# Antibody Fv design against ribosomal protein S25e

The starting design was an antibody Fv modelled against 30S ribosomal protein S25e from a Candidatus Bathyarchaeota archaeon. All structures and effects on binding here are computational predictions, not measurements.

Target: MSQGPREKKVGAIEIPDPNSKEVMGALKSMKAITPTAVAAQFNLKVSAAKKMLEELESQNKIKLEASSSNLKVYSLVSS

Starting design: VH: EVQLVESGGGLIQPGGSLRLSCVVSGFTISKHGMSWIRQAPGKGLEWVSVILTSGSTYYADSVKGRFTISRDSSQNTLYLQMNSLRAEDTAVYYCARIGQGFDAWGQGTLVTVSS VL: DIQMTQSPSPLSASVGDRVTITCQASQDVLPFFNWYQQKPGKAPKLLIHDAKKLQAGVPSRFSGSGSGTDFTFTISSLQPEDIATYYCQQTFDTGSTFGGGTKVEIK

Predicted structure:
């Protein structure tokens, strides 16, 4: 996938669809889901990645495994 | 005790507009995703719309562009604005809270679209 | 959209029978899959979430299994109060879709 320099052309700030096939598929492959890993994977600001993960947590699709003052680690809810 | 109460249903002519309300108690509406689901008489459940905790909204293709979901956190109320109503929109409309599944539902409000 | 194919519909069984309802999703939905019961004139009631996790207060004769595309809902011993329509639901994507429903009747 191309990851061009799209940051200079952001006209409105929207959280990407956290339930898209692309997002859910990528999270499935992550051993540890963190805001920084998600931000890197999808070329997002860390704040947007945090909001995406908070939304998925509110839907009970990810669960918090560990937390500190500056790090949250999630996993996908498994079957 | 968690409660959801829908209101605003009724009889409307095709092309008309109607606004449904869902007043919730026992939880803070902005801390959950909220959804509208409808059921035509004698038929199954059809998902209509959702508003996520972020405020992002999504719609079934059959209602996209005609229906708008919204919420008022100060009144703990969910809304569905329905425009350009069609006979196919005739249904009982339920609101539901999203937790581990759609874990709380209202009793439904009937919308009948008929000339 | 993710299509949900639910079978059988309808289903006739006797009190005490083991009842099995299946649901097939048109794509992998992981465990993001729920089962609901709806009695006539009532709102749906969540029985099972995340494919197999029983809601609090739901009798243990109800169970769910499966993952991916194939899901099963079982009533181990049908009771008269279990006469209802049962719906599966995927919640993998934002446009959460329901199966067509299975009306369970006593024969």
């Amino acid at each position: 996938m191309s990851q061009g320099p799209r940051e200079k052309k952001v006209g409105a700030i929207e959280i990407p669809d956290p339930n898209s096939k692309e997002v859910m598929g990528a999270l499935k492959s992550m051993k540890a889901i963190t805001p920084t890993a998600v931000a890197a994977q999808f070329n997002l600001k860390v704040s947007a990645a945090k909001k995406m993960l908070e939304e998925l947590e509110s839907q009970n699709k990810i669960k918090l495994e560990a937390s500190s003052s500056n790090l949250k680690v999630y996993s996908l809810v498994s079957s | 005790e968690v409660q959801l109460v829908e209101s605003g249903g009724g009889l409307i002519q095709p092309g008309g507009s109607l606004r449904l309300s869902c007043v919730v108690s026992g939880f803070t509406i902005s801390k959950h995703g909220m959804s509208w689901i409808r059921q035509a008489p004698g038929k199954g459940l059809e998902w209509v719309s959702v508003i996520l905790t972020s405020g992002s909204t999504y719609y079934a293709d059959s209602v996209k562009g005609r229906f708008t979901i919204s919420r008022d956190s100060s009144q703990n109320t969910l809304y569905l604005q329905m425009n350009s109503l069609r006979a196919e929109d005739t249904a009982v409309y339920y609101c539901a809270r999203i937790g581990q599944g759609f874990d709380a539902w209202g009793q439904g409000t009937l919308v009948t679209v008929s000339s | 959209d993710i299509q949900m194919t639910q079978s059988p519909s309808p289903l006739s069984a006797s009190v005490g029978d083991r009842v099995t309802i299946t649901c097939q999703a048109s794509q992998d939905v992981l465990p993001f899959f729920n089962w609901y019961q709806q009695k006539p004139g009532k709102a749906p009631k969540l029985l099972i979430h995340d494919a197999k996790k029983l809601q609090a207060g739901v009798p243990s004769r109800f169970s769910g299994s499966g993952s991916g595309t194939d899901f099963t809902f079982t009533i181990s011993s049908l009771q008269p109060e279990d006469i209802a329509t049962y719906y599966c639901q995927q919640t993998f994507d934002t446009g959460s879709t329901f199966g067509g429903g299975t009306k369970v009747e006593i024969k």

Numbering is sequential along each chain. Binder residues are labelled VH or VL, and unlabelled residues belong to the target.

At the start, CDR-H2 sat on the helical Glu55, with VH Leu52 against it and VH Thr53 and VH Ser54 hydrogen-bonded to it. VH Gly99 and VH Gln100 in CDR-H3 met Asn60, while VH Tyr58 and VL Thr94 reached Asp17.

In CDR-L1, VL Asp28 formed a salt bridge with Lys28, VL Leu30 lay against the same lysine, and VL Pro31 touched Ser78 and Ser79. VL Phe32 and VL Phe92 covered Met24, and the CDR-L3 backbone hydrogen-bonded to Lys61. Each trial was built on and compared with the baseline, the best design up to that point.

## Trial 1: VH T53Y + VL P31S

The VH T53Y + VL P31S variant was predicted to perform worse than the baseline and was dropped. VH Thr53 had hydrogen-bonded to Glu55, and VL Pro31 had rested against Ser78 and Ser79. The variant could not be placed reliably, so its contacts are unknown. A bulky tyrosine in CDR-H2 or a more flexible CDR-L1 could have been responsible.

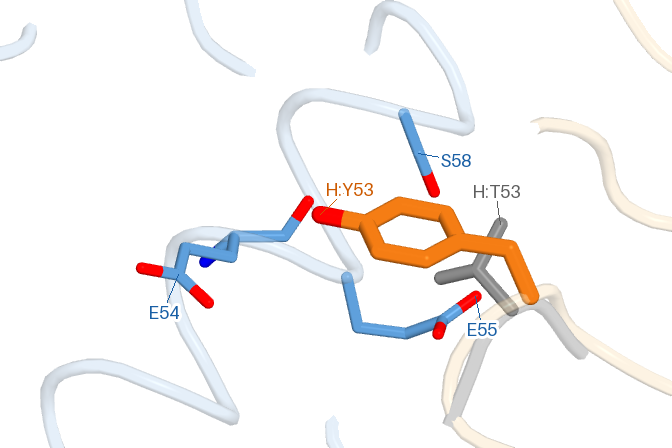
VH T53Y near target Glu54, Glu55 and Ser58, with the variant laid onto the earlier pose (old side chain gray, new one orange, target residues blue). These views use one predicted model apiece and draw its polar contacts as dashes; the text follows the consensus of the predictions, so the two can differ.

## Trial 2: VH I98V + VL L30F

With VH I98V + VL L30F, the binder likely ranked above the baseline, and both changes were kept. VH residue 98 in CDR-H3 exchanged a faint contact with Ser58 for one with Asn60. VL Leu30 had lain against Lys28, whereas VL Phe30 made a backbone hydrogen bond to it.

The pose also shifted. VH Leu52 moved from Glu55 to Gln59, and VH Thr53 lost its bonds to Glu55 as VH Ser54 and VH Ser56 gained new ones. Neither change can be credited alone.

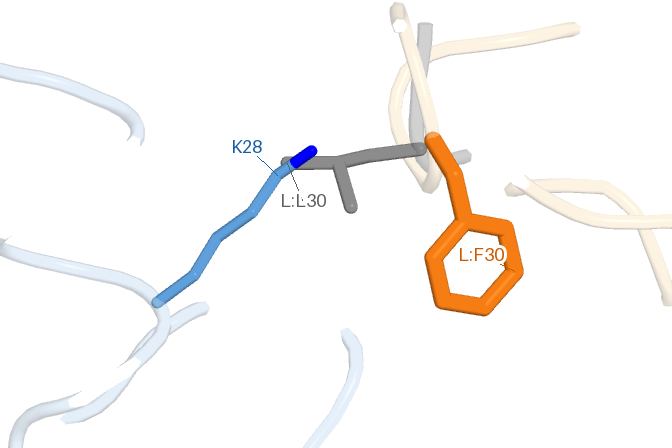
VL L30F beside target Lys28.

## Trial 3: VL D50L

From what the model said, VL D50L likely enhanced binding, and it joined the baseline. VL Asp50 in CDR-L2 had only grazed Val77, while leucine settled against it. A nonpolar side chain is probably a better neighbour for valine than a carboxylate, which is costly to shield from water.

VH Gln100 gained a hydrogen bond to the Asn60 backbone, and VL Phe30 traded its bond to Lys28 for packing against Met24 and Lys28. The VL Asp28 salt bridge was lost, so it appeared dispensable.

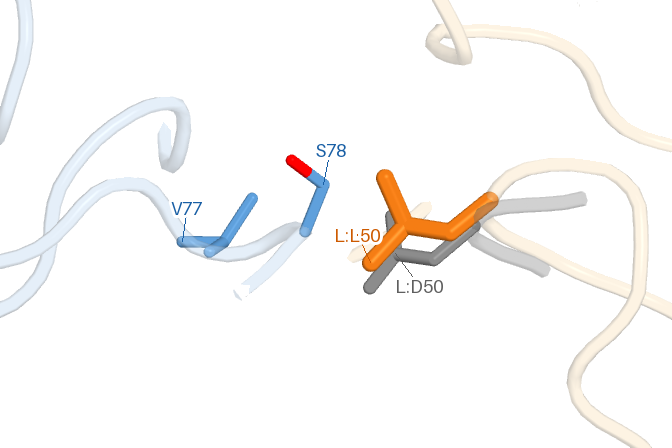
VL D50L beside target Val77 and Ser78.

## Trial 4: VL F32E

The VL F32E mutant was expected to bind far less avidly than the baseline and was discarded. VL Phe32 in CDR-L1 had lain against Met24 and Lys61, and with glutamate the model found no dependable arrangement. The ring probably covered the methionine and the lysine's hydrocarbon stem, a role that a nearby opposite charge could not fill.

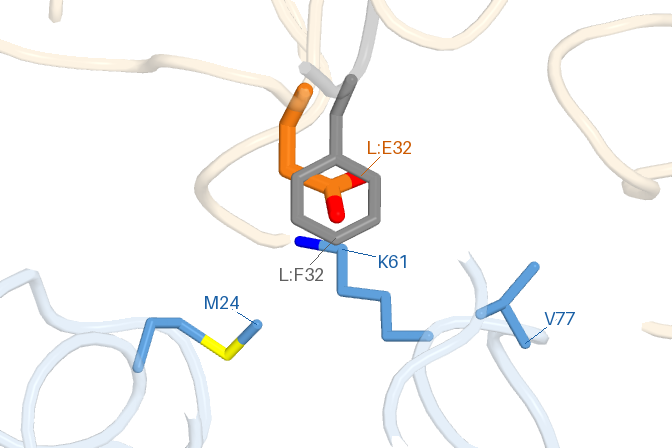
VL F32E with target Met24, Lys61 and Val77.

## Trial 5: VH Q100F

Per the model, VH Q100F probably lowered affinity, so the baseline stood. VH Gln100 had hydrogen-bonded to the Asn60 backbone. Phenylalanine lay against Asn60 and Val77 but had no polar group to keep that bond, and VL Phe30 lost contact with Lys28. The added nonpolar surface apparently did not repay these losses.

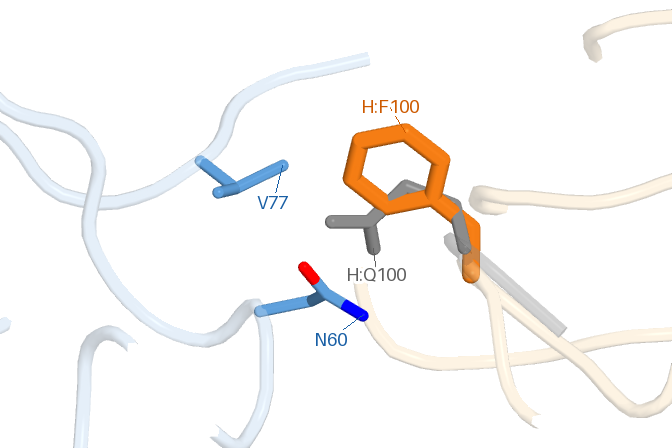
VH Q100F with target Asn60 and Val77.

## Trial 6: VH S56T + VH Q100P

The VH S56T + VH Q100P variant was predicted to perform far worse than the baseline and was set aside. VH residue 56 in CDR-H2 only brushed Glu55, before and after. VH Pro100 lost the hydrogen bond to Asn60 and hardly reached it. New contacts from VH Leu52 to Glu55 and VL Thr94 to Asn19 did not compensate. Proline is the likelier cause, since it also restricts the backbone, but it was not tested alone.

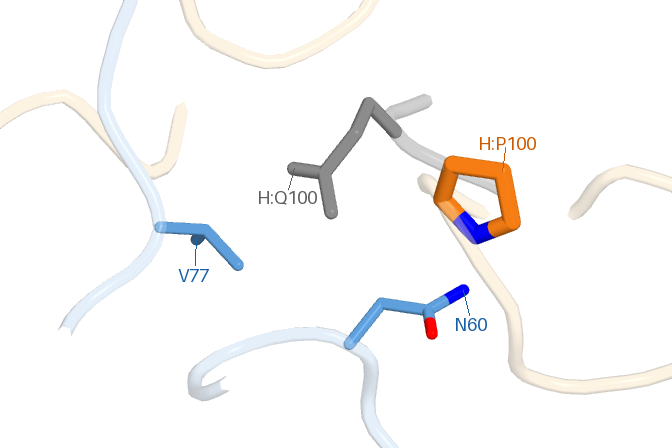
VH Q100P with target Asn60 and Val77.

## Trial 7: VL D93S + VL G95V

With VL D93S + VL G95V, the binder likely ranked above the baseline, and the pair was carried forward. VL Asp93 had lightly touched Asn19 and Lys61, but VL Ser93 made no lasting contact, nor did VL residue 95 in either form. The contacts do not explain the gain. Removing a charge or replacing a flexible glycine may have helped CDR-L3 settle.

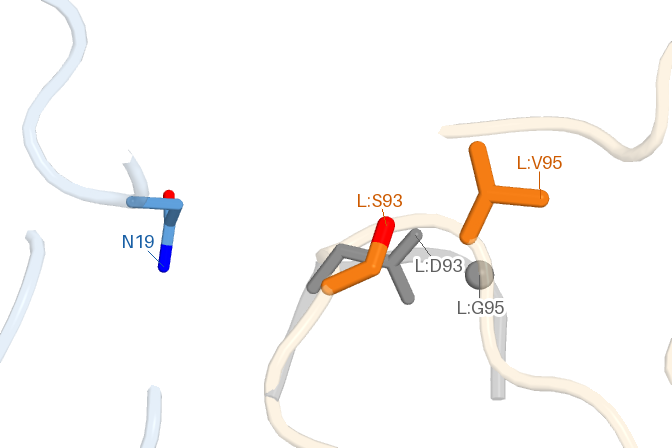
VL D93S + VL G95V near target Asn19.

## Trial 8: VH V98Y

From what the model said, VH V98Y likely had little effect on binding, and it was not adopted. VH Val98 had just reached Asn60. Tyrosine lay against Gln59, hydrogen-bonded to that residue's backbone, and made a backbone hydrogen bond to Asn60. CDR-L2 also gained contacts with Ser78 and Ser79. These additions may have been worth little more than the contacts with water they replaced.

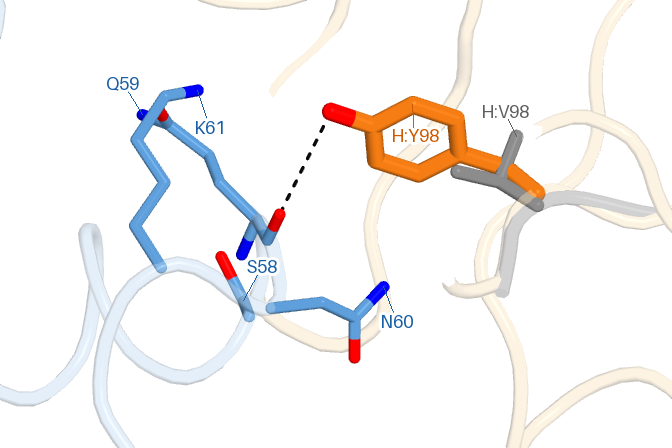
VH V98Y with target Ser58, Gln59, Asn60 and Lys61.

## Trial 9: VL L50D

The VL L50D mutant was expected to bind far less avidly than the baseline, so leucine stayed. Restoring aspartate reduced the packing against Val77 to glancing contacts with Val77 and Ser78. VL Lys53 gained a bond to the Val77 backbone, but VH Gly99 and VH Gln100 lost theirs to Asn60, and VL Phe30 left Lys21. Together with trial 3, this suggested that VL Leu50 helped seat neighbouring loops as well as covering the valine.

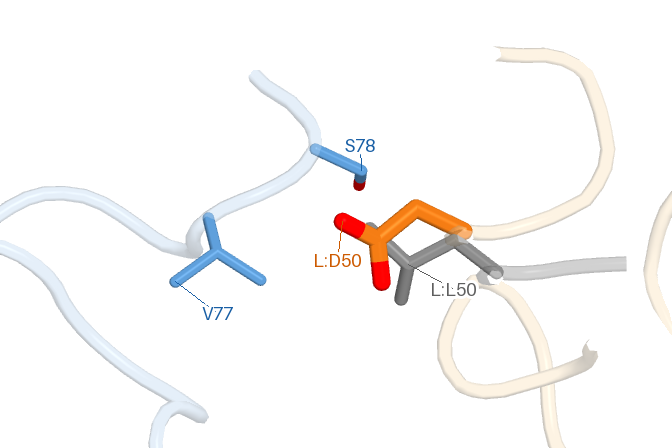
VL L50D beside target Val77 and Ser78.

## Trial 10: VH L52K

Per the model, VH L52K probably lowered affinity sharply, and it was rejected. VH Leu52 had rested against Gln59, whereas lysine hydrogen-bonded to the Ser58 backbone in a shifted pose. CDR-H3 gained contacts with Ser78 and Ser79, but VH Ser54, VH Ser56 and VH Tyr58 all lost their bonds to Glu55. The long, charged side chain seems to have dislodged CDR-H2 from the glutamate rather than pairing with it.

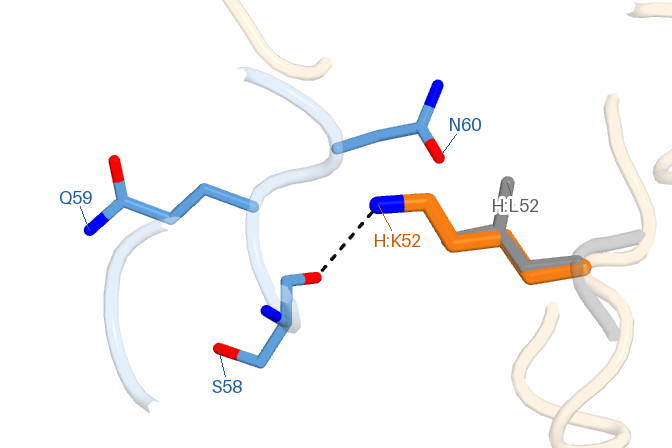
VH L52K with target Ser58, Gln59 and Asn60, with the old binder laid onto the new pose.

## Trial 11: VL F30S + VL F92E

The VL F30S + VL F92E variant was predicted to perform worse than the baseline and was not kept. VL Phe30 had covered Lys21, Met24 and Lys28, while serine made no steady contact. VL Glu92 kept the backbone bond to Lys61 and added a salt bridge with it, but gave up the ring's contacts with Asn19, Lys21 and Met24.

VL Phe32 also moved off Met24 and onto Val77, and VL Thr91 lost its bond to Lys61. Uncovering Met24 probably outweighed the salt bridge, though the share of each change is unknown.

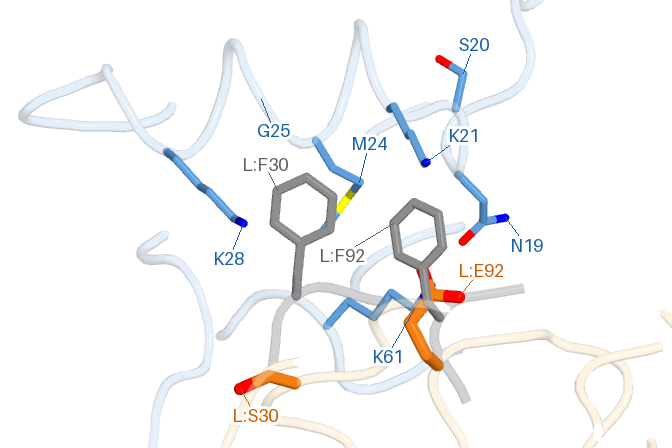
VL F30S + VL F92E with target Asn19, Lys21, Met24, Lys28 and Lys61.

## Trial 12: VL T94Y

With VL T94Y, the binder likely ranked below the baseline, so threonine stayed. VL Thr94 in CDR-L3 had skimmed Asn19 and Gln59, and tyrosine pressed against Asn19. That contact does not account for the decline, although a large ring may fit poorly beside this polar loop.

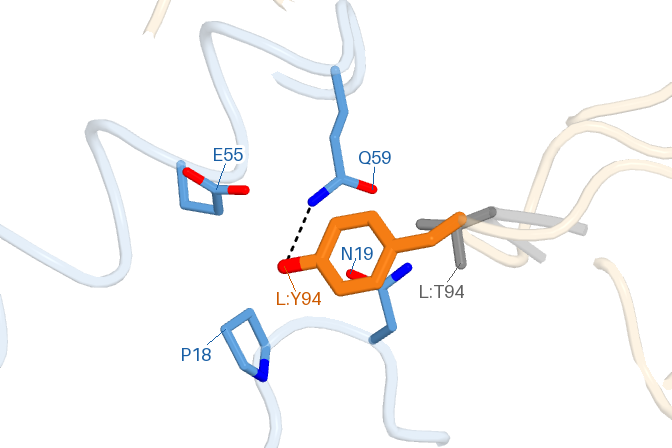
VL T94Y with target Pro18, Asn19, Glu55 and Gln59.

## Trial 13: VL F32Y

From what the model said, VL F32Y likely left binding about the same, and phenylalanine was retained. Tyrosine preserved the contacts with Met24 and Lys61 and added a hydrogen bond to the Val77 backbone. VL Phe30 also reached Gly25, and CDR-L2 reached Ser79. Set beside trial 4, this suggested that the ring mattered and the hydroxyl was optional.

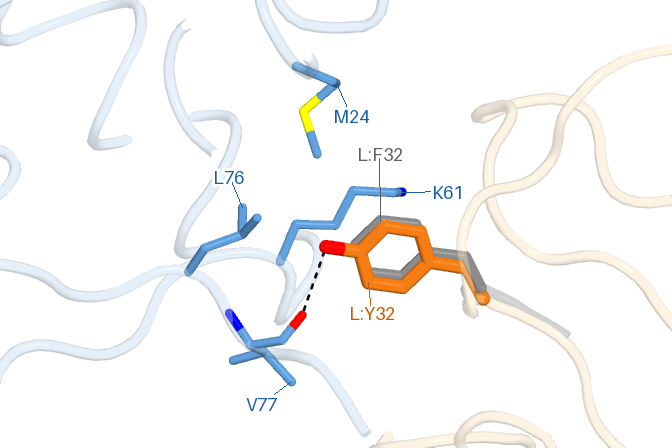
VL F32Y with target Met24, Lys61, Leu76 and Val77.

## Trial 14: VH V98N

The VH V98N mutant was expected to bind about as well as the baseline and was not taken forward. Valine's faint contact with Asn60 became a backbone hydrogen bond, and VL Lys52 and VL Lys53 gained contacts at the target's C-terminal end. With valine, tyrosine and asparagine ranking alike, this CDR-H3 position appeared tolerant of both size and polarity.

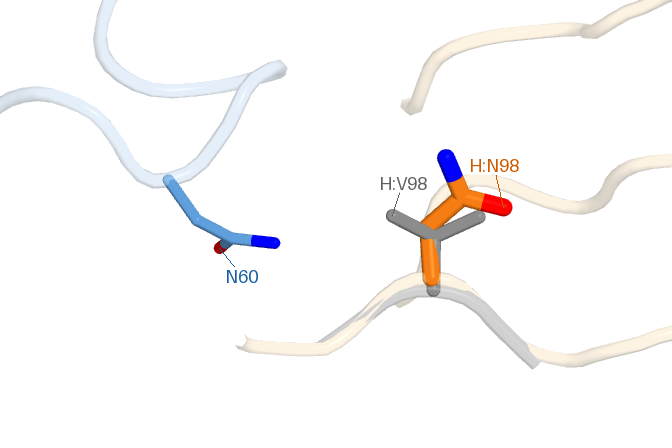
VH V98N beside target Asn60.

## Trial 15: VL P31H

Per the model, VL P31H probably boosted affinity, and it entered the baseline. VL Pro31 in CDR-L1 had contacted Ser78. Histidine lay against both Ser78 and Ser79 and hydrogen-bonded to the Val77 backbone. VL Leu50 and VL Lys52 also reached Ser79, and VL Lys53 bonded to the Ser78 backbone.

Similar CDR-L2 contacts had appeared in trials 8, 13 and 14 without benefit. The gain therefore more plausibly came from histidine itself, whose flat, polar ring suits small serines and exposed backbone.

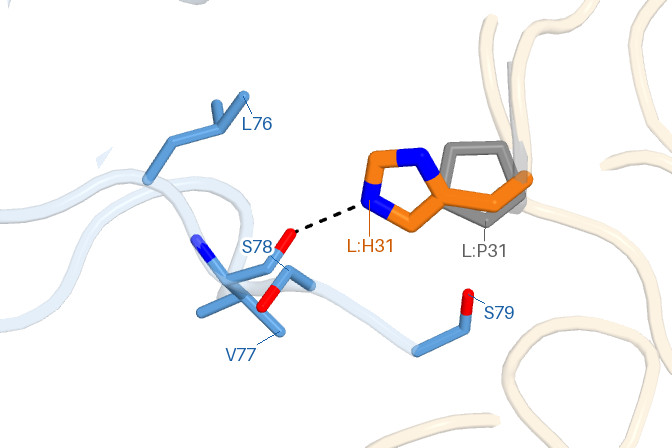
VL P31H with target Leu76, Val77, Ser78 and Ser79.

## Trial 16: VH S56N

The VH S56N variant was predicted to perform on par with the baseline, so serine remained. VH Ser56 in CDR-H2 had hydrogen-bonded to Glu55, and asparagine did the same while adding some packing against it. Either side chain seemed an adequate donor for the carboxylate.

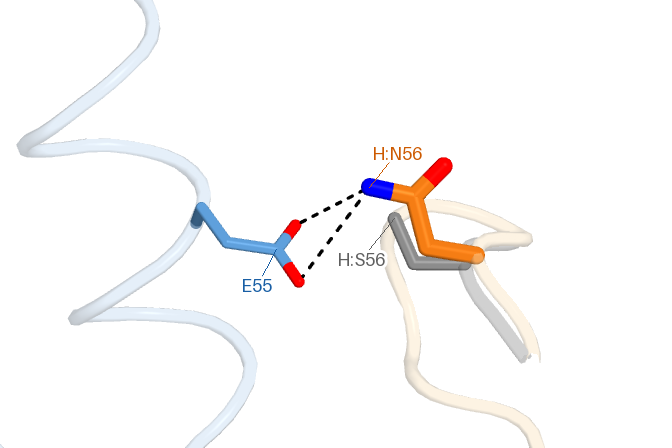
VH S56N beside target Glu55.

## Final design

The best design came from trial 15 and carried VH I98V + VL L30F + VL P31H + VL D50L + VL D93S + VL G95V. It was predicted to bind far better than the starting design, with a confidently modelled interface.

Final sequence: VH: EVQLVESGGGLIQPGGSLRLSCVVSGFTISKHGMSWIRQAPGKGLEWVSVILTSGSTYYADSVKGRFTISRDSSQNTLYLQMNSLRAEDTAVYYCARVGQGFDAWGQGTLVTVSS VL: DIQMTQSPSPLSASVGDRVTITCQASQDVFHFFNWYQQKPGKAPKLLIHLAKKLQAGVPSRFSGSGSGTDFTFTISSLQPEDIATYYCQQTFSTVSTFGGGTKVEIK

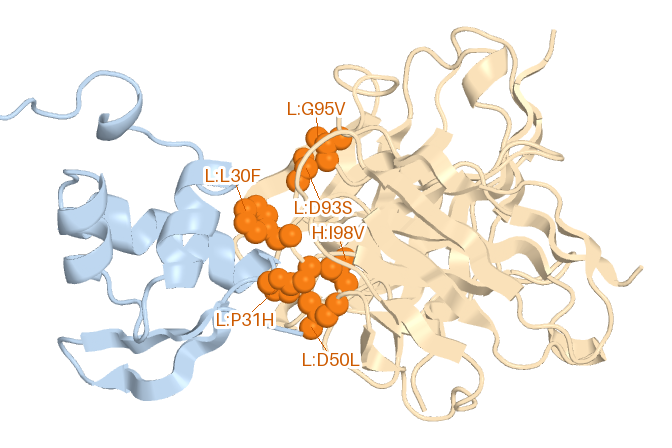
The whole final complex, with the target pale blue, the binder pale orange and the side chains that differ from the start as orange spheres.

## What the target wants from a binder

The predictions favor aromatic cover over Met24 and its neighbouring lysines, supplied by VL Phe30, VL Phe32 and VL Phe92. Tyrosine served equally well at VL 32. Val77 is best met by a nonpolar side chain such as VL Leu50, and the adjoining backbone and serines by a polar ring such as VL His31.

Elsewhere they favor neutral hydrogen-bonding groups. VH Ser54, VH Ser56 and VH Tyr58 engage Glu55, with VH Leu52 alongside on Gln59. The VH Gly99 backbone and VH Gln100 hold Asn60, and the backbone of VL Thr91 and VL Phe92 holds Lys61. VH 98 accepts varied side chains, and VH 56 accepts asparagine. VL Ser93 and VL Val95 were favored as a pair, despite making no steady contact.

The predictions argue against placing charges at the packing positions VL 32, VL 50 and VH 52, even with an opposite charge nearby. They also disfavor removing the VL 30 and VL 92 rings together, giving up the hydrogen bond at VH 100, or putting tyrosine at VL 94. Extra contacts alone often brought no predicted gain.